# Substitutions in a nanobody against a Cytophagales thioredoxin

The target is a thiol-disulfide isomerase/thioredoxin from Cytophagales.

Target sequence: MNKLLFFCALSFCSLAFAQEPTQHGPLPGEAPAPNAQPLVQVKWETLDTLLHHQDSDTTYIINFWATWCRPCVAELPHFEEVQANFAHQKVRVLLVSMDFAKDIEDRVVPFIERHNIKSTVWLLNETDANRWIERVDSTWSGALPATLILNPARGRRSFYEKPLDYETLARELSYFTDY

Starting nanobody, numbered sequentially: QVQLVESGGGLVQPGGSLRLSCAASGFDLDDHVMNWVRQPPGKGLEWVSGISIPYKFRTYADSVEGRFTIIRDNDKKMVYLQMTSLKTEDTAVYYCAKDNGDDDFGDDDDFGFDSEGQGTQVTVSS

The two are predicted to dock like this:
Amino acid sequence: MNKLLFFCALSFCSLAFAQEPTQHGPLPGEAPAPNAQPLVQVKWETLDTLLHHQDSDTTYIINFWATWCRPCVAELPHFEEVQANFAHQKVRVLLVSMDFAKDIEDRVVPFIERHNIKSTVWLLNETDANRWIERVDSTWSGALPATLILNPARGRRSFYEKPLDYETLARELSYFTDY
Amino acid sequence: QVQLVESGGGLVQPGGSLRLSCAASGFDLDDHVMNWVRQPPGKGLEWVSGISIPYKFRTYADSVEGRFTIIRDNDKKMVYLQMTSLKTEDTAVYYCAKDNGDDDFGDDDDFGFDSEGQGTQVTVSS
Repeated sequence: MNKLLFFCALSFCSLAFAQEPTQHGPLPGEAPAPNAQPLVQVKWETLDTLLHHQDSDTTYIINFWATWCRPCVAELPHFEEVQANFAHQKVRVLLVSMDFAKDIEDRVVPFIERHNIKSTVWLLNETDANRWIERVDSTWSGALPATLILNPARGRRSFYEKPLDYETLARELSYFTDY
Repeated sequence: QVQLVESGGGLVQPGGSLRLSCAASGFDLDDHVMNWVRQPPGKGLEWVSGISIPYKFRTYADSVEGRFTIIRDNDKKMVYLQMTSLKTEDTAVYYCAKDNGDDDFGDDDDFGFDSEGQGTQVTVSS
């Protein structure tokens, strides 16, 4: 009585775990991200490129904040929620830190990690604020928080020198993304 | 040693104005964040405003936005709080504080401030 045992060959198919897709690539003018860095240090010229020297049909939400700015920190969850909820649209949240570059390792990086910040973070390492504040918006007093919403291809722009909530951000995005 | 000396408080009617001064010594003002905090009668500390030095980025509590202005003078090692449109709820002892980076972001009572002077009393009353 011969019993044939079929050995099923083990499949070489690796179990591909679906990774959460990255929701954003590099921003216009951004240098390649340093390995394992939760933020990128930039100069004004990099931000200037994003604001004035490209014509993408992407709506950018550019939030100027700092770890020491209590109302900035309080509003950050709304920006994270916007980035998550608009992940499949041409919407990009950029959090531009006004913290000192010397405080990156001891304050800004720990803050990003502790608060699970998922949006892109730039730190603007620029010593002469008078050189660029007016180029962001001529009405900006230098108060934080401030938010610029911009779609270069559509010529749409809004600037806020105050804290924003999710409803205000979502309403702006409906306008900016409406054809 | 860090020393912060507040002055310029007083009695003022509602709608009035005051300018508080903070004389700073014992550290390099140029690379720090400076804050104003206040203690209303019978209450804990309440954050009012912050400024990064030398970059002049400023921030304000919602309750004072549009009424108060934080100002720095690095040459004189001074920080000011220009207060306008004062309300009775602005009555407090006001302190100048150096931000030392230890503050938990959600807790204004944290010892994240390196020292406080004696403060300056502001009383807003009819």

All structures described here, and all gains, losses and unchanged outcomes, are computed rather than measured.

## Round 1

Ile53Met + Phe57Arg + Thr59Leu + Asp99Met, placed in the starting design, appears highly unfavorable to predicted binding. No reliable complex emerges. Binder Phe57 originally fills a hydrophobic pocket that includes target Trp68, Met98, Ile133 and Leu144, while binder Thr59 hydrogen-bonds to the target Leu144 backbone. Burying a charge or losing that hydroxyl could each be costly. The starting design remains the baseline.

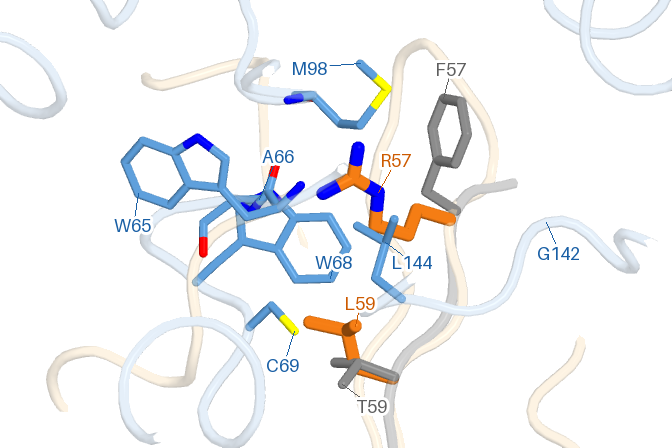
Phe57Arg + Thr59Leu overlaid on the earlier pose, with old side chains gray, new ones orange and target residues, including Trp68, Met98 and Leu144, blue. Here and below, any dashes link polar atoms that lie close in one sampled model; the text counts only contacts that most of the models share.

## Round 2

The takeaway for Ile51Met + Phe57Tyr + Arg58Phe + Gly101Ser is that predicted binding holds steady, so the baseline stands. Binder Tyr57 keeps much of the pocket contact. Binder Phe58 loses arginine's hydrogen bonds to target Ser141 but retains backbone pairing with target Gly142 and Leu144, suggesting that the main chain matters most here.

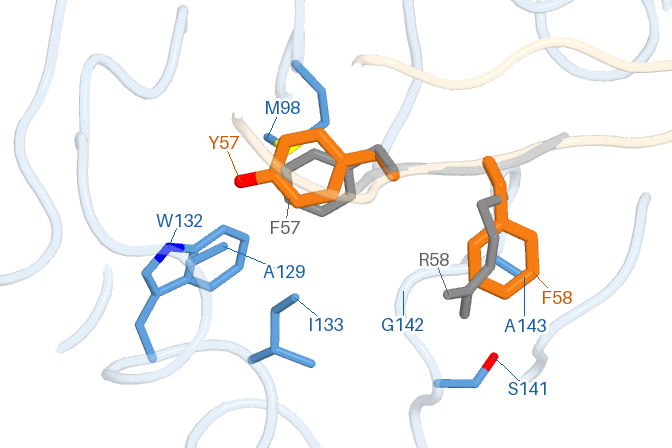
Phe57Tyr + Arg58Phe beside target Met98, Trp132, Ser141 and Gly142.

## Round 3

With Phe57Leu + Arg58Thr + Phe105Tyr + Asp107Thr, predicted affinity rises, and this variant becomes the baseline. Binder Leu57 reaches less of the pocket but still meets target Trp68, Met98, Gly142 and Leu144, and binder Thr58 preserves the backbone pairing. Binder residue 105 leaves target Val73, while binder residue 107 has no stable partner before or after. These contacts do not explain the gain.

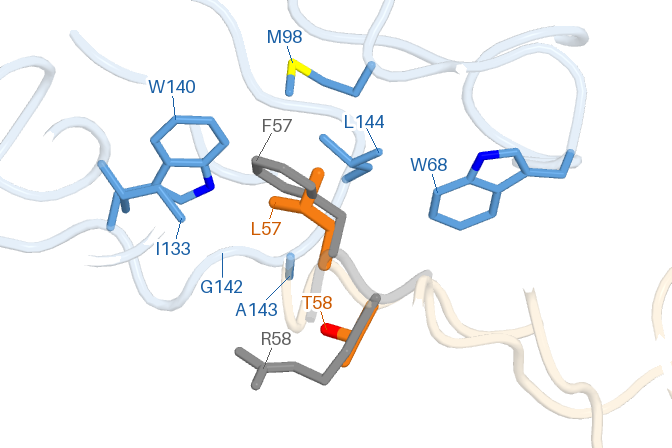
Phe57Leu + Arg58Thr beside target Trp68, Met98, Gly142 and Leu144.

## Round 4

Following Pro54Ile + Gly101Pro + Asp102Tyr, the nanobody is expected to bind about as strongly as before, and the baseline is kept. Binder Ile54 settles against target Phe100 and Thr127, and binder Tyr102 against target Arg70. Losses elsewhere, including the salt bridge from binder Asp99 to target Arg107, may offset this packing.

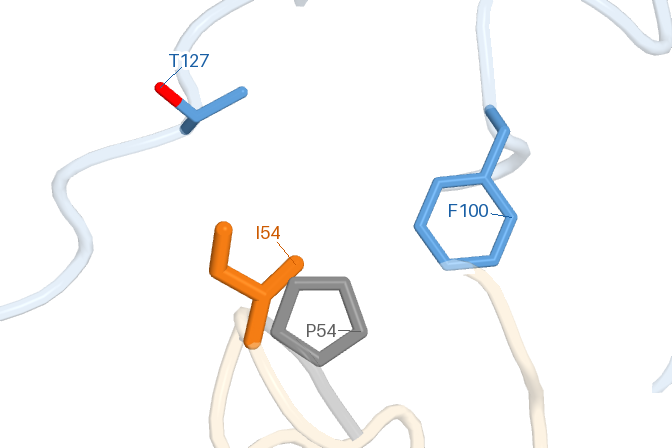
Pro54Ile beside target Phe100 and Thr127.

## Round 5

Leu29Phe + Asp31Glu + Leu57Met + Phe111Asp seems unfavorable to modelled binding and is not retained. Binder Met57 still occupies the pocket, and binder Glu31 rests against target Lys102. However, binder residue 111 loses contact with target Arg70, and the binder's Asp99 salt bridge disappears. Binder Phe29 has no stable target contact, although its bulk could disturb the first binding loop.

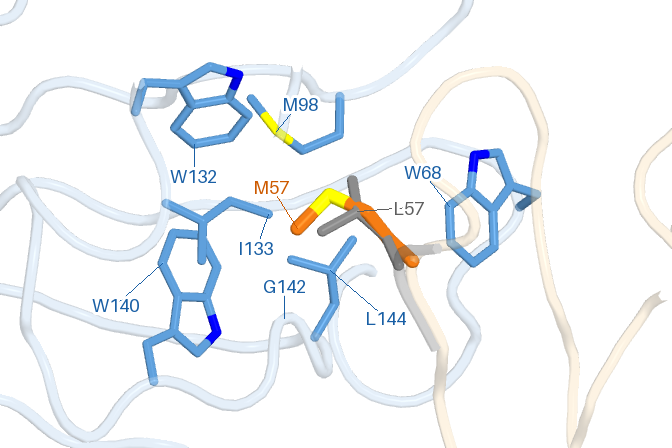
Leu57Met among target Trp68, Met98, Trp140 and Leu144.

## Round 6

For His32Phe + Gly101Thr + Asp102Ser + Thr107Ser, the computed result is that binding holds steady, leaving the baseline in place. Binder Phe32 only grazes target Phe100, as histidine does, and neither serine engages the target. Binder Thr101 gains contact with target Asp103, while binder Leu57 loses target Trp68, possibly an even trade.

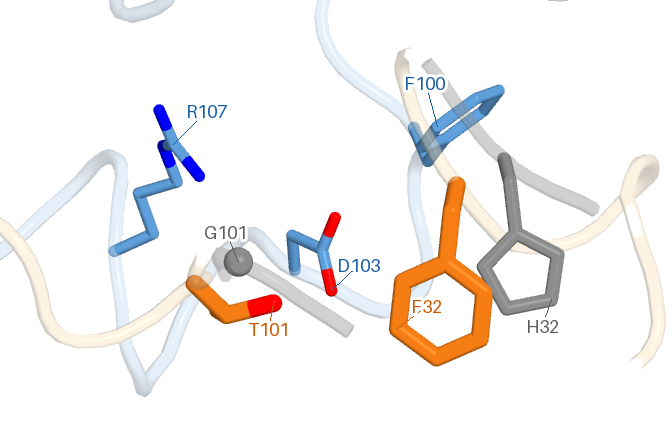
Gly101Thr + His32Phe near target Phe100, Asp103 and Arg107.

## Round 7

With His32Tyr + Thr59Asp + Gly101Arg + Asp108Ser, predicted affinity falls sharply, and the set is dropped. No dependable binding geometry is found. In the baseline, binder Thr59 lies against target Trp68 and Cys69, where a carboxylate would probably be poorly solvated. Binder Arg101 might also repel the nearby target Arg107.

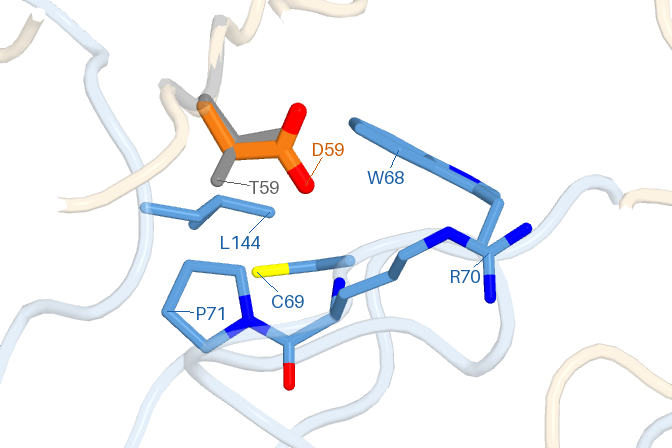
Thr59Asp near target Trp68, Cys69 and Leu144.

## Round 8

Following Ser52Asn + Thr59Ser + Asp102Asn + Asp110Glu, modelled binding is about as strong as before, and the baseline is unchanged. The pose shifts, and binder Asn52 adds packing with target Phe100 and a hydrogen bond to the target Met98 backbone. Binder Ser59 loses target Trp68 but keeps the hydrogen bond to target Leu144, suggesting that a small hydroxyl side chain suffices.

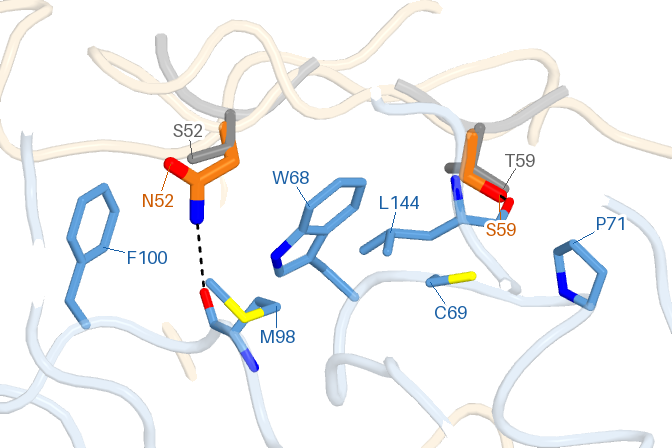
Thr59Ser + Ser52Asn beside target Trp68, Met98, Phe100 and Leu144.

## Round 9

Placed in the baseline, Tyr55Ala + Leu57Tyr + Thr59Met + Asp102Trp appears very unfavorable to predicted binding. It yields no credible complex and is discarded. Binder Ala55 lacks the ring that meets target Phe100, and binder Met59 replaces a compact hydroxyl group with a long nonpolar chain. Since Tyr57 is tolerated in round 2, Met59 is a likelier cause, though it is not tested alone.

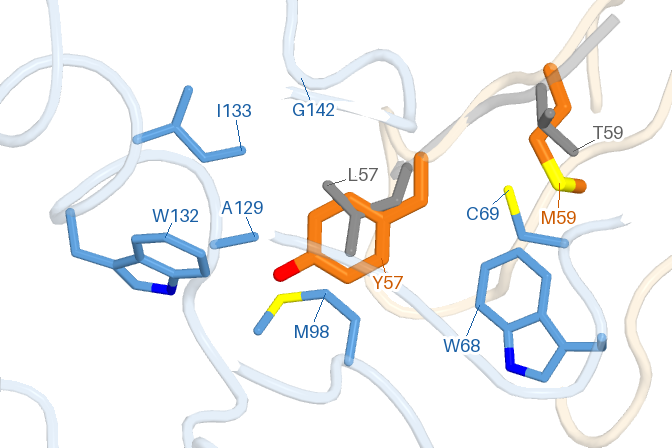
Leu57Tyr + Thr59Met near target Trp68, Cys69, Met98 and Ile133.

## Round 10

The takeaway for His32Tyr + Tyr55Thr + Gly101Pro + Gly106Ala is that predicted binding improves, and all four enter the baseline. Binder Pro101 lies against target Arg107 and forms a backbone hydrogen bond to it. The methyl of binder Ala106 meets target Val73, Phe111 and His115, and binder Asp104 gains a salt bridge to target Arg114.

Replacing both glycines may stiffen the third binding loop against these target helices. Meanwhile, binder residue 55 releases target Phe100, which binder Ile53 now contacts.

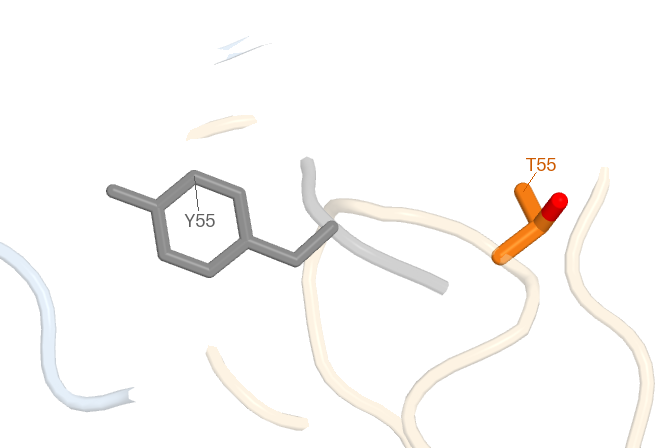
Tyr55Thr, with the old binder overlaid on the new pose and no target residue near enough to draw.

## Round 11

With Asp31Glu + Ile53Gly + Gly112Ala, computed affinity stays about where it was, so the baseline is retained. Binder Glu31 gains a backbone hydrogen bond to target Lys102, while binder Gly53 gives up most contact with target Phe100. The effects may cancel, and binder Ala112 adds no stable contact.

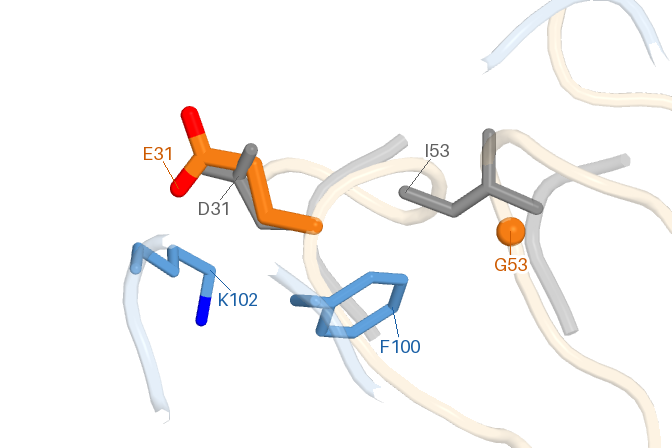
Asp31Glu + Ile53Gly beside target Phe100 and Lys102.

## Round 12

Following Tyr32Trp + Lys56Glu + Pro101Trp + Ala106Val, the nanobody is predicted to bind about as well as before, and nothing is carried forward. Binder Trp101 still touches target Arg107 but lacks the hydrogen bond. Binder Val106 leaves the patch that alanine occupies, and binder Glu56 loses target Ile133. The contacts do not explain why these losses are tolerated.

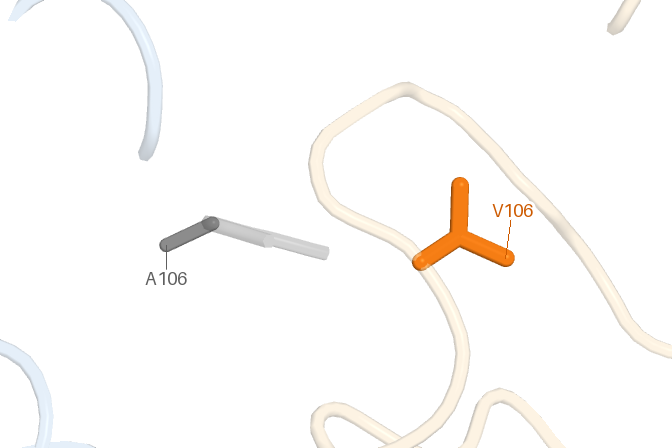
Ala106Val, with the old binder overlaid on the new pose and no target residue within drawing range.

## Round 13

Asp31Leu + Tyr32Met + Leu57Val seems inconsequential for predicted binding and is not adopted. Binder Val57 still reaches target Trp68 and Met98, although binder Thr58 loses its backbone bond to target Gly142. The pocket apparently accepts a smaller aliphatic group.

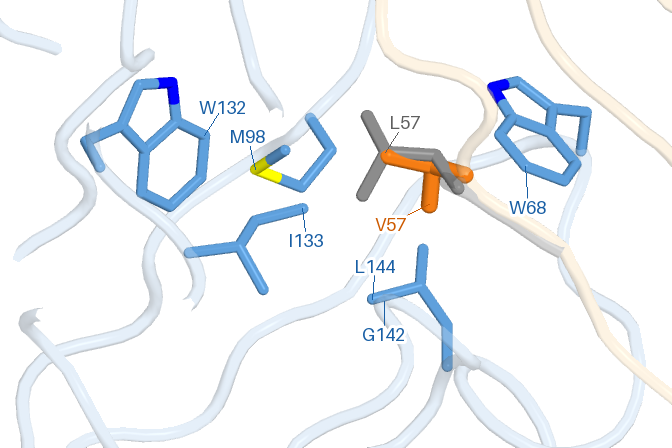
Leu57Val among target Trp68, Met98 and Leu144.

## Round 14

For Tyr32Phe + Leu57Pro + Asp99Leu + Phe113Val, the prediction is that binding deteriorates greatly, so the baseline stands. The variant cannot be placed reliably on the target. Binder Pro57 could distort the adjacent backbone pairing, and binder Leu99 cannot form a salt bridge with target Arg107. Their contributions cannot be separated.

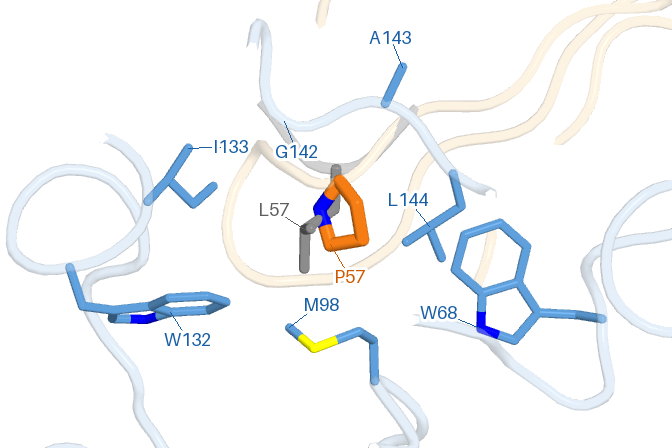
Leu57Pro near target Trp68, Met98, Gly142 and Leu144.

## Round 15

With Ile53Val + Thr59Asn + Pro101Val + Tyr105Arg, modelled affinity falls steeply, and the set is dropped. Binder Asn59 remains against target Trp68 and Cys69 but loses the hydrogen bond to target Leu144. Binder Arg105 forfeits tyrosine's contacts with target Trp68 and Arg70, perhaps through repulsion by the latter. The backbone bond from binder residue 101 and the salt bridge from binder Asp104 also vanish, so the damage may be shared.

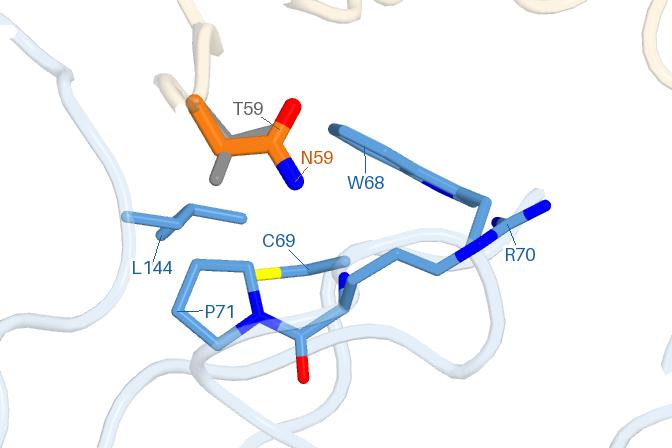
Thr59Asn beside target Trp68, Cys69 and Leu144.

## Round 16

Following Ile53Gly + Leu57Met + Ala106Gly, expected binding is about as strong as before, and the baseline is kept. Binder Met57 spreads further through the pocket, reaching target Trp140. This may compensate for the glycines, which only brush target Phe100, Val73 and His115.

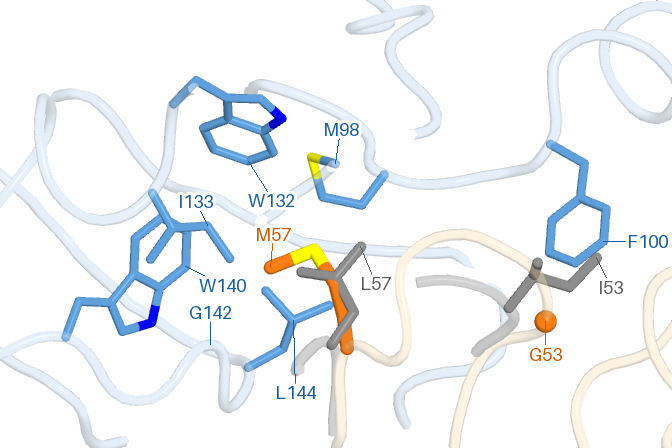
Leu57Met + Ile53Gly near target Met98, Phe100, Ile133 and Trp140.

## Round 17

Asp31Glu + Ile53Gly + Pro54Ile appears favorable to predicted binding and enters the baseline. Binder Glu31 forms a backbone hydrogen bond to target Lys102. Binder Ile54 trades proline's contact with target Ala129 for target Phe100 and Thr127.

The first two substitutions are neutral alongside Gly112Ala in round 11, which points to Ile54. Yet Pro54Ile belongs to a neutral set in round 4, so its value probably depends on context, perhaps on covering the aromatic surface that binder Gly53 vacates.

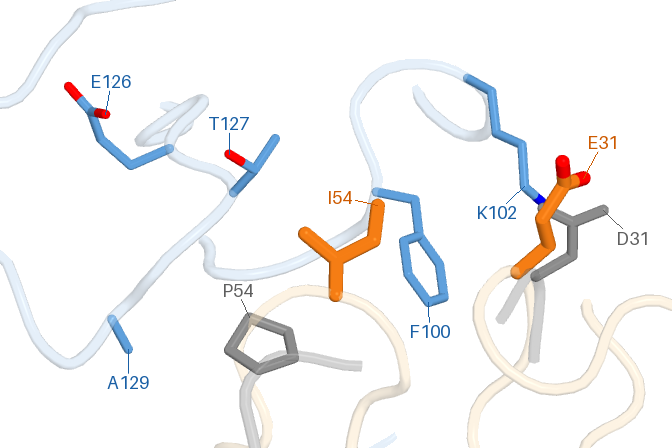
Pro54Ile + Asp31Glu beside target Phe100, Lys102, Thr127 and Ala129.

## Round 18

The takeaway for Asp28Thr + Phe111Asp + Asp114Glu is that computed binding holds steady, and the baseline is unchanged. None of these binder positions has a persistent target contact before or after, which plausibly explains their tolerance.

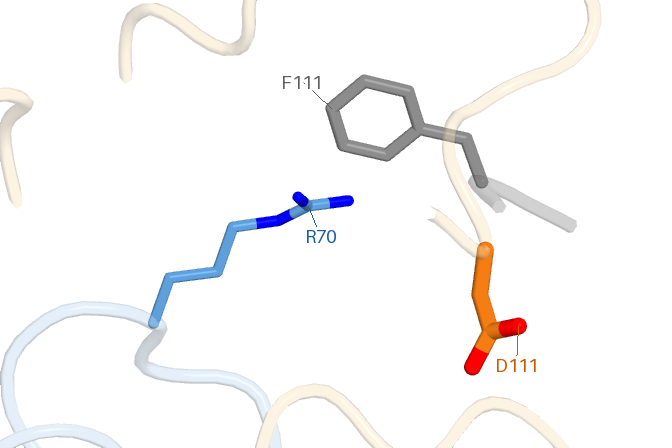
Binder substitution Phe111Asp with target Arg70.

## Final design and target preferences

The best design comes from round 17 and also carries the substitutions of rounds 3 and 10. Its predicted binding is far better than that of the starting nanobody.

Final sequence: QVQLVESGGGLVQPGGSLRLSCAASGFDLDEYVMNWVRQPPGKGLEWVSGISGITKLTTYADSVEGRFTIIRDNDKKMVYLQMTSLKTEDTAVYYCAKDNPDDDYATDDDFGFDSEGQGTQVTVSS

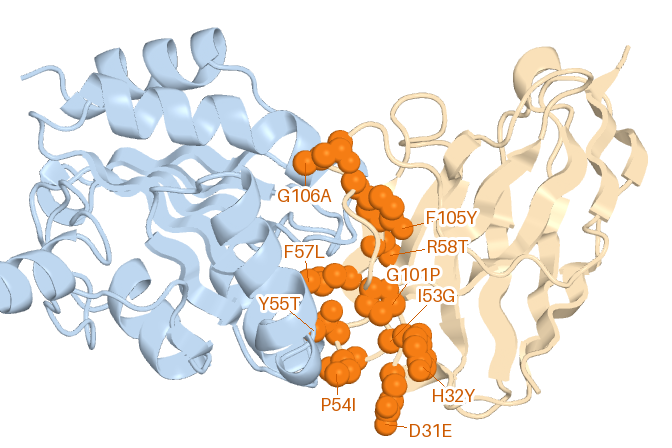
The final complex, with the target pale blue, the binder pale orange and side chains that differ from the start as orange spheres.

The predictions favor an interface anchored by binder residues 57 to 59. Position 57 suits a hydrophobic side chain such as leucine in the pocket around target Met98, with latitude in size. Position 58 pairs its backbone with target Gly142 and Leu144. Position 59 appears strictest, favoring threonine or serine hydrogen-bonded to the target Leu144 backbone.

Around this anchor, the predictions favor binder Ile54 against target Phe100, together with binder Gly53 and Glu31. Binder Pro101 and Ala106 suit the target helices, although both are replaced in neutral sets. Binder Asp99 and Asp104 complement target Arg107 and Arg114, and binder Tyr105 lies against target Trp68 and Arg70. Binder Val33 and Trp47 also supply packing but are never varied.

The predictions disfavor sets that put leucine, methionine, aspartate or asparagine at binder position 59, arginine or proline at 57, a nonpolar residue at 99, or arginine at 105. Each occurs only alongside other substitutions, and the most consistent warning is against losing the small hydroxyl side chain at 59.